Antibody replacements at the surface of a P-II nitrogen regulator

The target, a bacterial P-II family nitrogen regulator: MKEIKAFIRPNMLDAVLRALHEHPAFPGVTVLSVRGFGKVADRGPGTGYDTTEMAKLECIVDDEMADDVAVVIRDNASTGRPGDGKITISTLETVIRIRTGESGSSAIA

The starting antibody Fv: VH: QVQLVQSGAEVKKPGSSVKVSCKASGGSFNIYAMHWVRQAPGQGLEWMGEIVSMFSYTDYNQRFKGRVTITADESTSTAYMELSSLRSEDTAVYYCARLNPERPQLGLSIWGQGTLVTVSS VL: DIVMTQTPLSLSVTPGQPASISCRSSQSLVRNNGKSQLHWYLQKPGQSPQLLIYEASNRVSGVPDRFSGSGSGTDFTLKISRVEAEDVGVYYCMQGLEAPYTFGQGTKLEIK

Computed backbone of the complex, before any changes:
């Protein structure tokens, strides 16, 4: 099982959510508002480091789906400019559904 | 059902400001963009800007040179568009529009009824 | 800004006959997902615009199958296989690739 985290531009969230919703086996996603701090390549005058508003996506998927979901996020979130964000994929030891106590792939839904 | 209901028609003098409201019902408000589009009489459609309120994200058509301000009140699910320094050429029907949060279709599928703003001296 | 050019700007059609509207963009509308961000709207007299086709070729649920969209990249076409009286109004193409989002000039469809 994999955890996918994505940091994307807020204005690209609509396109990403639509594309994920159309994916027949996609179990769902959590969306967070976050601010990143670092060097801003696409910036105005007088800046070197700044905070940037980003949308953070988190989802848990089966191993077989992880690369496909990451490609869907990448292809729908990309503008081609610096600052489009990043996607990370992490292996999870266990996943537990709170309502039922089920673990493993049956906990993803 | 997802709906957008706009405030009523307004008559304004040149140099004043107008603030049009757009109340959303049905579906999620704060994570989806609300767009503003205007149409001068007998003319085409012109995109003015958008807001995604969860992220405090706005983007404006630079044609308006800072005269447009788009805001939102998440507690009432209402977006606002304010146009300042009004000119006679700002006479138009102003629409709010968004994607349908309950359907996967892209494109602006949900539109308000439009608000006529007339600028005359 | 991406310029959207529609042709023709006016179209008069006998009921039951086909209609075709062209839309051209000043640059490619293809997103990295391979889909062209081109949408078609109909504005019937006295009404708000309504979405007919999204991403060049996908009909919105409830839109009659006599409407079809085609094209990719910079050249797009909306076709109506058999025009009906209810199809009158102004048709707009719109690019949704990058702000400022822009519309074509519109094509007025009339019944003769």
């Amino acid at each position: 099982m994999k955890e996918i985290k994505a940091f994307i531009r807020p204005n690209m969230l609509d396109a990403v959510l639509r594309a994920l919703h159309e994916h027949p086996a996609f179990p769902g996603v959590t969306v967070l508002s976050v601010r990143g701090f670092g060097k801003v390549a696409d910036r105005g005058p007088g800046t070197g480091y700044d905070t940037t508003e980003m949308a953070k996506l988190e989802c848990i998927v089966d191993d077989e789906m992880a690369d496909d979901v990451a490609v869907v996020i990448r292809d729908n979130a990309s503008t081609g400019r610096p600052g489009d964000g990043k996607i990370t994929i992490s292996t999870l030891e266990t996943v537990i559904r709170i309502r039922t106590g089920e673990s493993g792939s049956s906990a993803i839904a | 059902q997802v709906q957008l209901v706009q405030s009523g028609a307004e008559v304004k003098k040149p140099g004043s400001s107008v603030k049009v409201s757009c109340k959303a019902s049905g579906g999620s408000f704060n994570i989806y963009a609300m767009h503003w589009v205007r149409q001068a009489p007998g003319q085409g459609l012109e995109w003015m800007g958008e807001i995604v309120s969860m992220f405090s994200y706005t983007d404006y058509n630079q044609r308006f040179k800072g005269r447009v301000t788009i805001t939102a009140d998440e507690s009432t699910s209402t977006a606002y568009m304010e146009l300042s320094s009004l000119r006679s050429e700002d006479t138009a029907v102003y629409y709010c529009a968004r994607l349908n949060p309950e359907r996967p279709q892209l494109g602006l599928s949900i539109w308000g009824q439009g608000t006529l703003v007339t600028v005359s001296s | 800004d991406i310029v959207m050019t529609q042709t023709p700007l006016s179209l008069s059609v006998t009921p039951g006959q086909p209609a075709s509207i062209s839309c051209r963009s000043s640059q490619s509308l293809v997103r990295n997902n391979g889909k062209s961000q081109l949408h078609w709207y109909l504005q019937k007299p006295g009404q708000s615009p309504q979405l007919l086709i999204y991403e060049a070729s996908n009909r919105v649920s409830g839109v009659p199958d006599r409407f079809s969209g085609s094209g990719s990249g910079t050249d797009f076409t909306l076709k109506i296989s058999r025009v009906e009286a209810e199809d009158v109004g102004v048709y707009y193409c719109m690019q949704g690739l990058e702000a400022p989002y822009t519309f074509g000039q519109g094509t007025k469809l009339e019944i003769k």

The site centres on a helical stretch of the target from Pro10 to Glu22, which includes acidic Asp14 and basic Arg18. In the starting model, heavy-chain CDR-H1 and CDR-H3 lie against this stretch. CDR-H2 covers its beginning and the neighbouring strands, around target Val31 and Ala55, while light-chain CDR-L1 reaches target Met12, Asp75, Asn76 and Ser78. Residues are numbered sequentially along each chain, not by an antibody scheme.

Every structure and every verdict on binding here comes from computation, not from measurement. Each mutant is made from, and compared with, the best design so far, called the reference.

1. How does the design fare with heavy-chain L99E and R103W in CDR-H3, together with light-chain R31Y and N32K in CDR-L1? Result: It ranks far lower, and the starting design remains the reference. In that reference, heavy-chain Leu99 rests against target Asp14 and Arg18, and heavy-chain Arg103 has a backbone hydrogen bond with Arg18. Light-chain Arg31 meets target Met12, while light-chain Asn32 touches target Asp75 and hydrogen-bonds to Ser78. The mutant cannot be placed reliably, so its contacts are unknown. A glutamate beside Asp14 may be repelled, but no single replacement can be blamed.

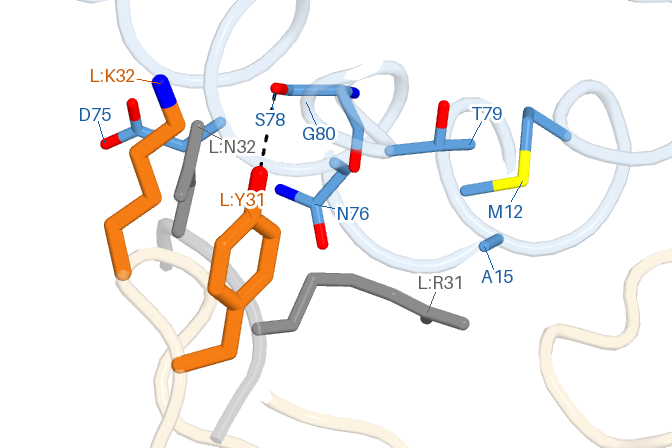
Light-chain R31Y and N32K near target Met12, Asp75, Asn76 and Ser78, with old side chains in gray, new ones in orange and target residues in blue. Here and below, any dashes link polar atoms that lie close in one sampled model; some don't hold up in repeat predictions, and the text doesn't count them.

2. What does heavy-chain L99I do on its own? Result: The mutant ranks about level with the reference and is not kept. Isoleucine, also hydrophobic but branched nearer the backbone, still touches target Asp14 but no longer Arg18. Heavy-chain Asn100 and Arg103 lose their backbone hydrogen bonds with Arg18, and heavy-chain Pro104 leaves target Glu22. Arg18 instead forms a salt bridge with light-chain Glu55, while coming near the like charge of light-chain Lys35. These gains and losses may roughly cancel.

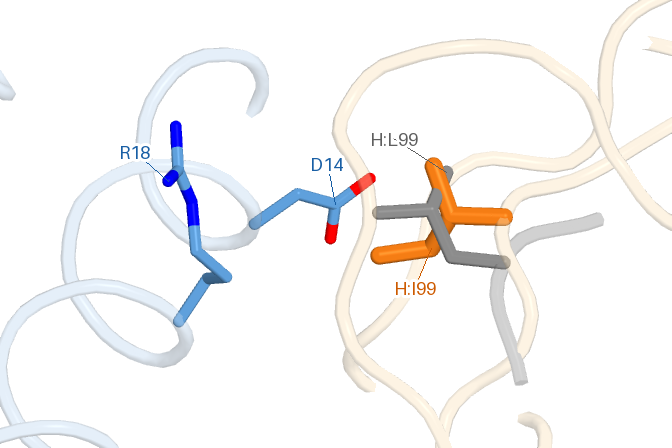
Heavy-chain L99I beside target Asp14 and Arg18.

3. What follows from combining heavy-chain Y57F, R103L and P104R with light-chain N33R? Result: The combination ranks lower, so the reference stands. Beforehand, heavy-chain Tyr57 in CDR-H2 covers target Pro10 and Asn11, and heavy-chain Arg103 and Pro104 meet target Arg18 and Glu22, respectively. Light-chain Asn33 hydrogen-bonds to target Asn76 and to the backbone of Asp75. The replacements remove a hydroxyl, shift a positive charge along CDR-H3 and add a long basic side chain to CDR-L1. Without a dependable model of the complex, their effects remain unexplained.

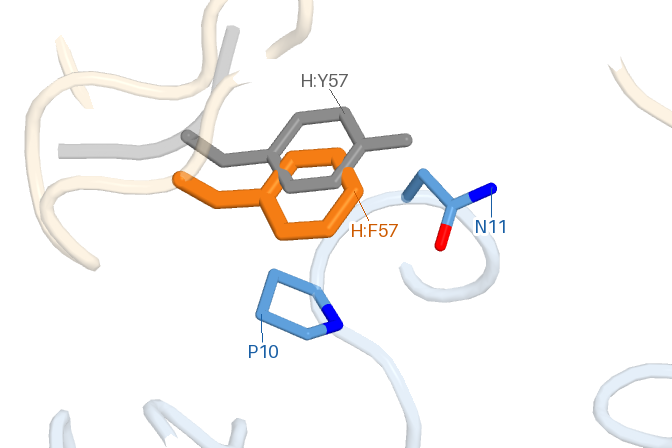
Heavy-chain Y57F beside target Pro10 and Asn11.

4. Where do heavy-chain S53Q, R103E and Q105G, with light-chain V60A, leave the design? Result: Its rank hardly moves, and none of these is carried forward. Heavy-chain position 53 and light-chain position 60 have no lasting contact with the target before or after. Heavy-chain Glu103 keeps the backbone hydrogen bond with target Arg18 despite the reversed charge, suggesting that this side chain matters little. Heavy-chain Gly105 gains such a bond where glutamine only grazed Arg18. Elsewhere in the heavy chain, Leu106 gains target Asp14, while Leu99 loses Arg18 and Pro104 loses Glu22.

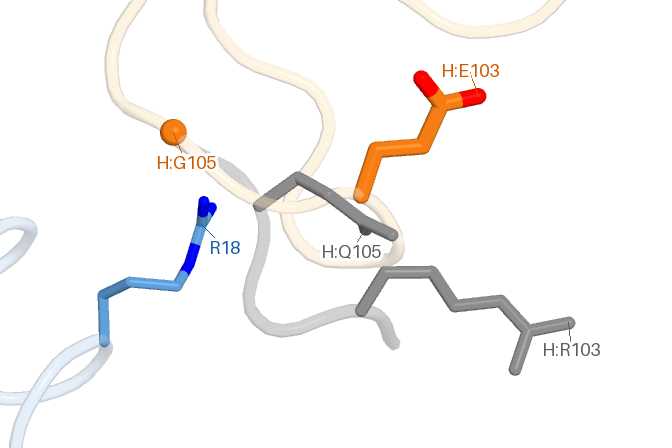
Heavy-chain R103E and Q105G with target Arg18.

5. What is the effect of heavy-chain L99D alone? Result: This mutant ranks far lower, and leucine stays. A nonpolar side chain lying against target Asp14 and Arg18 becomes a short carboxylate, and no trustworthy bound arrangement emerges. Although aspartate could in principle pair with Arg18, repulsion from Asp14 or the cost of burying a charge probably dominates. That reading also fits the tolerated isoleucine and the glutamate in mutant 1.

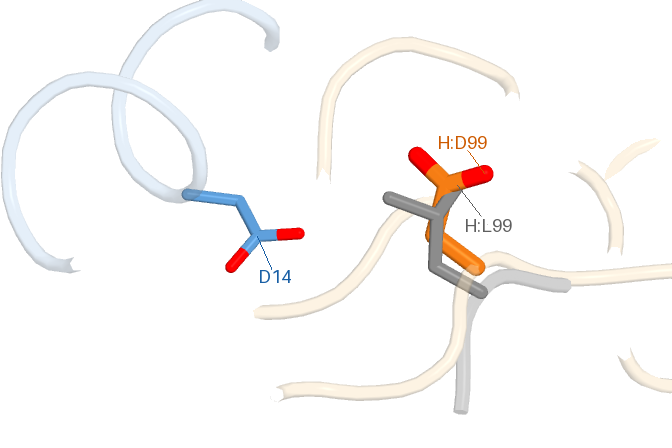
Heavy-chain L99D near target Asp14, with the old binder laid onto the new pose.

6. How do heavy-chain F55M and Y57N perform alongside light-chain N32K and N33H? Result: Together they rank far lower and are dropped. In the reference, heavy-chain Phe55 occupies a largely nonpolar patch between helix and strands, formed by target Pro10, Leu13, Val31, Ser33, Met54 and Ala55. Heavy-chain Tyr57 adjoins it over Pro10 and Asn11. Losing both rings plausibly costs much of this packing. However, the light-chain asparagines facing target Asp75 also change, and the mutant's placement is too uncertain to separate the causes.

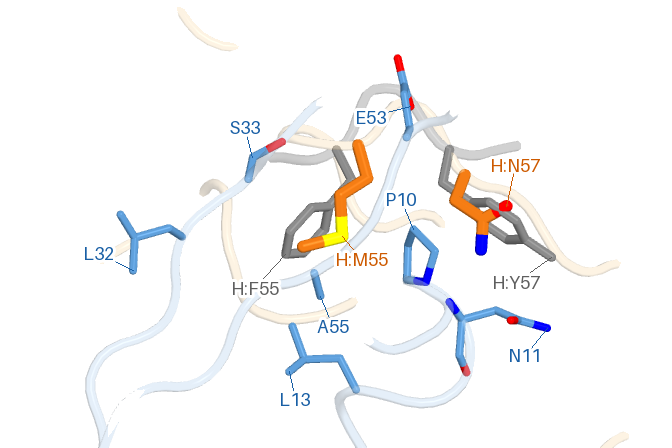
Heavy-chain F55M and Y57N among target Pro10, Asn11, Leu13, Ser33 and Ala55.

7. What happens with heavy-chain P104L in CDR-H3? Result: The mutant ranks higher and becomes the reference. Where proline touched target Glu22, leucine lies against Arg18 and His21, about a helical turn apart. Heavy-chain Leu106 also gains target Asp14, although heavy-chain Tyr32 loses that residue and heavy-chain Leu99 and Asn100 lose their contacts with Arg18. Leucine's longer reach probably suits the arginine's hydrocarbon stem and the histidine ring, and removing proline may also let the loop settle differently.

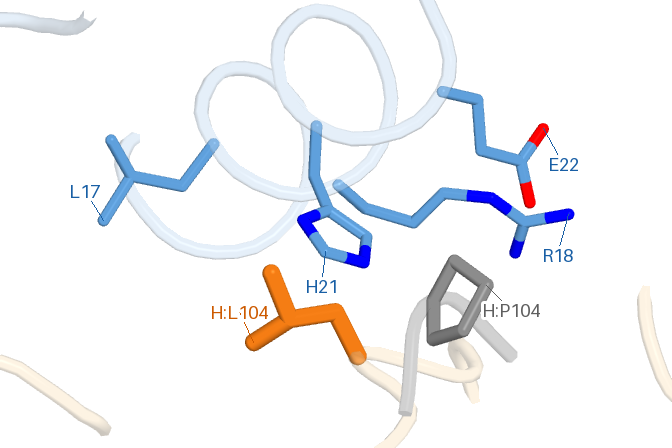
Heavy-chain P104L with target Leu17, Arg18, His21 and Glu22.

8. Does light-chain N33S in CDR-L1 alter the ranking? Result: There is little difference, and the reference keeps asparagine. Serine preserves both the packing on target Asp75 and the hydrogen bond between their backbones, but gives up the packing and hydrogen bond with target Asn76. The Asn76 contact therefore seems dispensable, while the backbone bond survives with a smaller side chain.

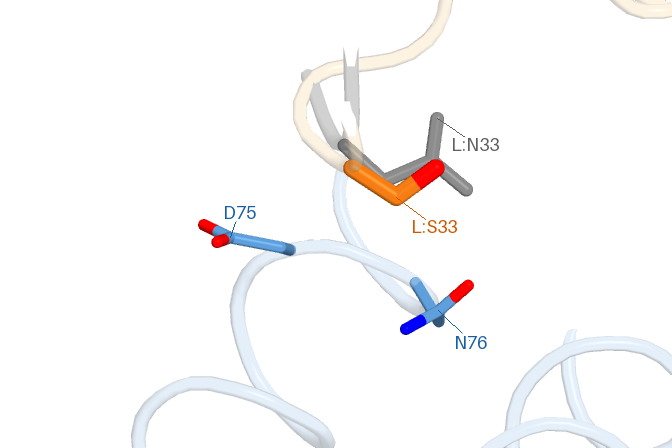
Light-chain N33S beside target Asp75 and Asn76.

9. How does heavy-chain V52I in CDR-H2 compare? Result: It ranks higher, giving a new reference that carries both V52I and P104L. Valine only brushes target Pro10, whereas isoleucine, one carbon larger, sits against Pro10 and Asn11. In CDR-H1, heavy-chain Ile31 gains target Leu13 and heavy-chain Tyr32 regains Asp14, though heavy-chain Leu104 slips off His21. The likely explanation is that the extra carbon fills a small gap at the start of the helix.

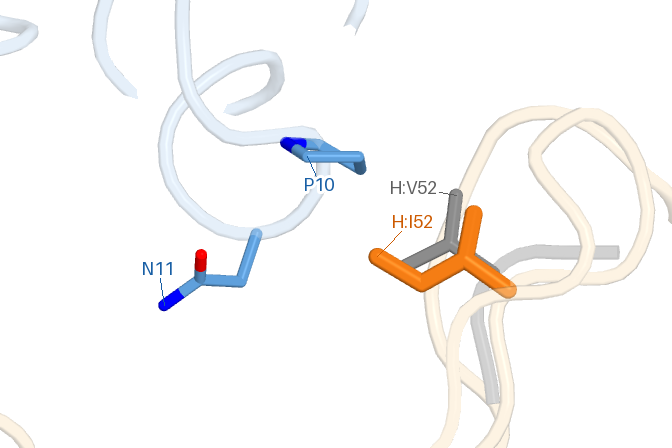
Heavy-chain V52I beside target Pro10 and Asn11.

10. What does heavy-chain L99I do in this new background? Result: Again the ranking is essentially unchanged, and the reference holds. Leucine here rests on target Asp14, which isoleucine only skims. Close packing at this position appears to matter less than avoiding an acidic side chain.

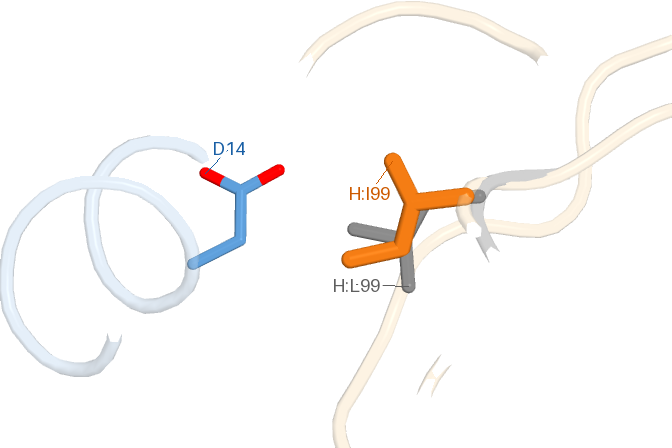
Heavy-chain L99I next to target Asp14.

11. What comes of heavy-chain R103K in CDR-H3? Result: Mutant and reference rank about alike, so arginine remains. In this reference the arginine makes only glancing contact with target Arg18, and lysine makes no persistent contact at all. Together with the glutamate tolerated in mutant 4, this suggests that the side chain contributes little.

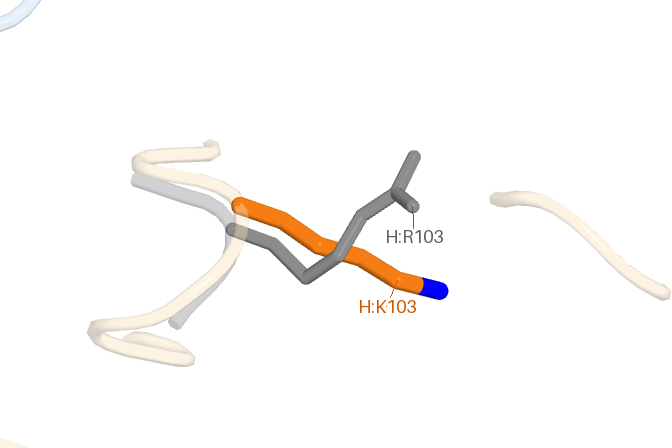
Heavy-chain R103K, with no target residue close enough to be drawn.

12. How does a mutant with heavy-chain F55W, S56G and L104D and light-chain N32H fare? Result: It ranks far lower and is set aside. In the reference heavy chain, Phe55 fills its nonpolar patch, Ser56 grazes target Glu53, and Leu104 meets Arg18 through packing and a backbone hydrogen bond. Light-chain Asn32 touches target Asp75 and Ser78. Tryptophan may be too bulky, glycine may loosen CDR-H2, and aspartate offers little nonpolar surface. With no credible pose and no replacement isolated, these remain possibilities.

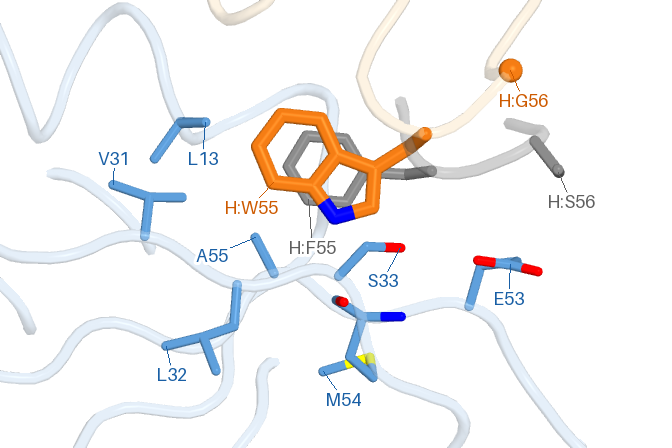
Heavy-chain F55W and S56G near target Leu13, Val31, Ser33, Glu53 and Ala55.

13. Where does heavy-chain L106T in CDR-H3 place the design? Result: It ranks lower than the reference, which keeps leucine. Leucine lies over target Asp14 and Ala15, but threonine loses both and merely brushes Arg18. Heavy-chain Ile31, Tyr32 and Phe55 also lose target Leu13, Leu17 and Val31, respectively. Heavy-chain Leu104 regains His21 and heavy-chain Gln105 adds a backbone hydrogen bond with Arg18, apparently without making up the loss. The larger hydrophobic side chain may help seat the neighbouring loops.

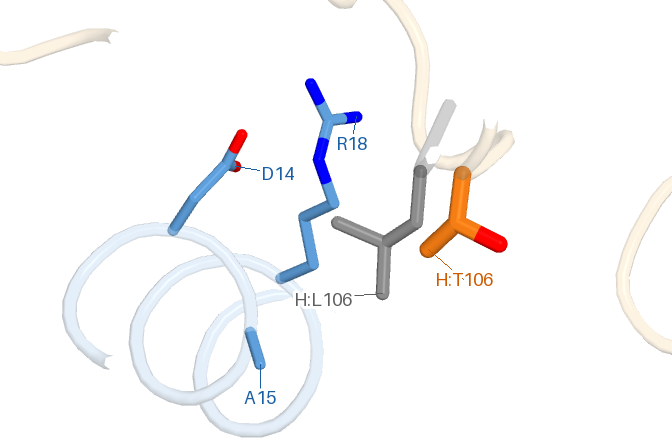
Heavy-chain L106T with target Asp14, Ala15 and Arg18.

14. What is the outcome of heavy-chain Y32F, L99I and N100D with light-chain N33S? Result: This set ranks higher, and all four replacements enter the reference. In the heavy chain, Phe32 keeps tyrosine's contacts with target Asp14 and Leu17, Ile99 only skims Asp14, and position 100 has no stable target contact either way. Light-chain Ser33 retains target Asp75 and loses Asn76. The new packing comes from unchanged heavy-chain Leu104, which now reaches target Leu17 and His21. Since L99I and N33S each make little difference alone, Y32F, N100D or the combination may be responsible, but none can be credited individually.

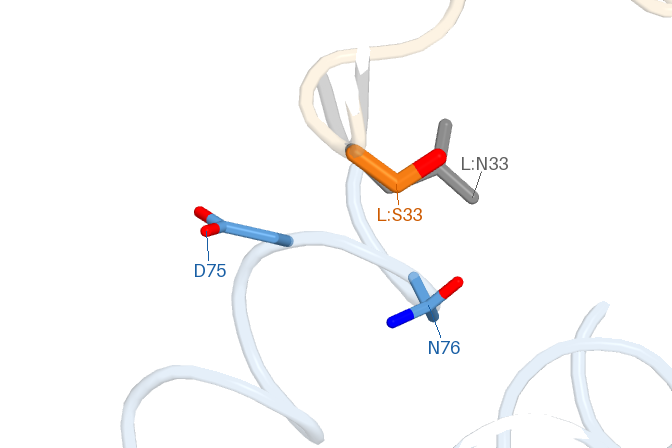
Light-chain N33S with target Asp75 and Asn76.

15. What does heavy-chain L104S do in CDR-H3? Result: The mutant ranks lower, and leucine is retained. Leucine spans target Leu17, Arg18 and His21, while the small, polar serine reaches only Arg18. Heavy-chain Ile99 gains packing on target Asp14, and Arg18 pairs with light-chain Glu55 while approaching positively charged light-chain Lys35. That salt bridge does not appear to replace the lost nonpolar coverage, in keeping with leucine's advantage over proline.

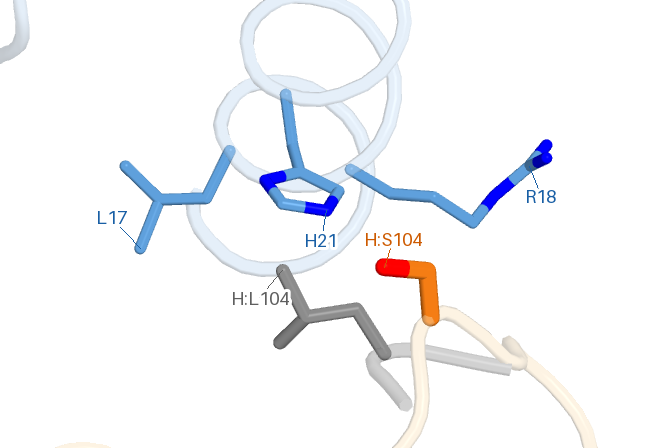
Heavy-chain L104S beside target Leu17, Arg18 and His21.

The best design overall is mutant 14, carrying heavy-chain Y32F, V52I, L99I, N100D and P104L and light-chain N33S. It ranks far higher than the start in predicted binding, although its modelled interface is only moderately confident.

Its sequence: VH: QVQLVQSGAEVKKPGSSVKVSCKASGGSFNIFAMHWVRQAPGQGLEWMGEIISMFSYTDYNQRFKGRVTITADESTSTAYMELSSLRSEDTAVYYCARIDPERLQLGLSIWGQGTLVTVSS VL: DIVMTQTPLSLSVTPGQPASISCRSSQSLVRNSGKSQLHWYLQKPGQSPQLLIYEASNRVSGVPDRFSGSGSGTDFTLKISRVEAEDVGVYYCMQGLEAPYTFGQGTKLEIK

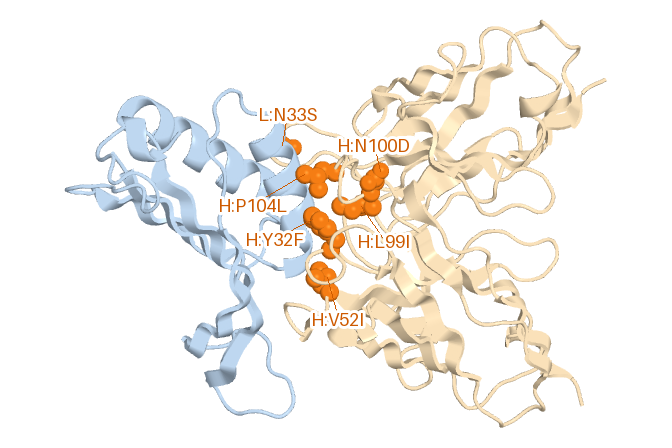
The whole final complex, with the target in pale blue, the binder in pale orange and side chains that differ from the start as orange spheres.

Against this target, the predictions favor nonpolar coverage of the helix and its adjoining strands. The clearest evidence supports heavy-chain Ile52 over target Pro10 and Asn11, heavy-chain Leu104 across Leu17, Arg18 and His21, and heavy-chain Leu106 over Asp14 and Ala15. Aromatic rings at heavy-chain positions 32, 55 and 57 complete this surface, though none is tested alone. At light-chain position 33, either asparagine or serine maintains the backbone hydrogen bond with target Asp75. The final model also pairs light-chain Lys35 with target Glu22 and hydrogen-bonds light-chain Tyr54 to Arg18, contacts whose importance is untested.

Heavy-chain position 103 appears permissive, and position 99 accepts leucine or isoleucine. The predictions disfavor an acid at heavy-chain 99, next to target Asp14, and small polar side chains at heavy-chain 104 or 106. Replacing heavy-chain Phe55 or Tyr57, or light-chain Asn32, also calls for caution, since every combination that does so ranks lower.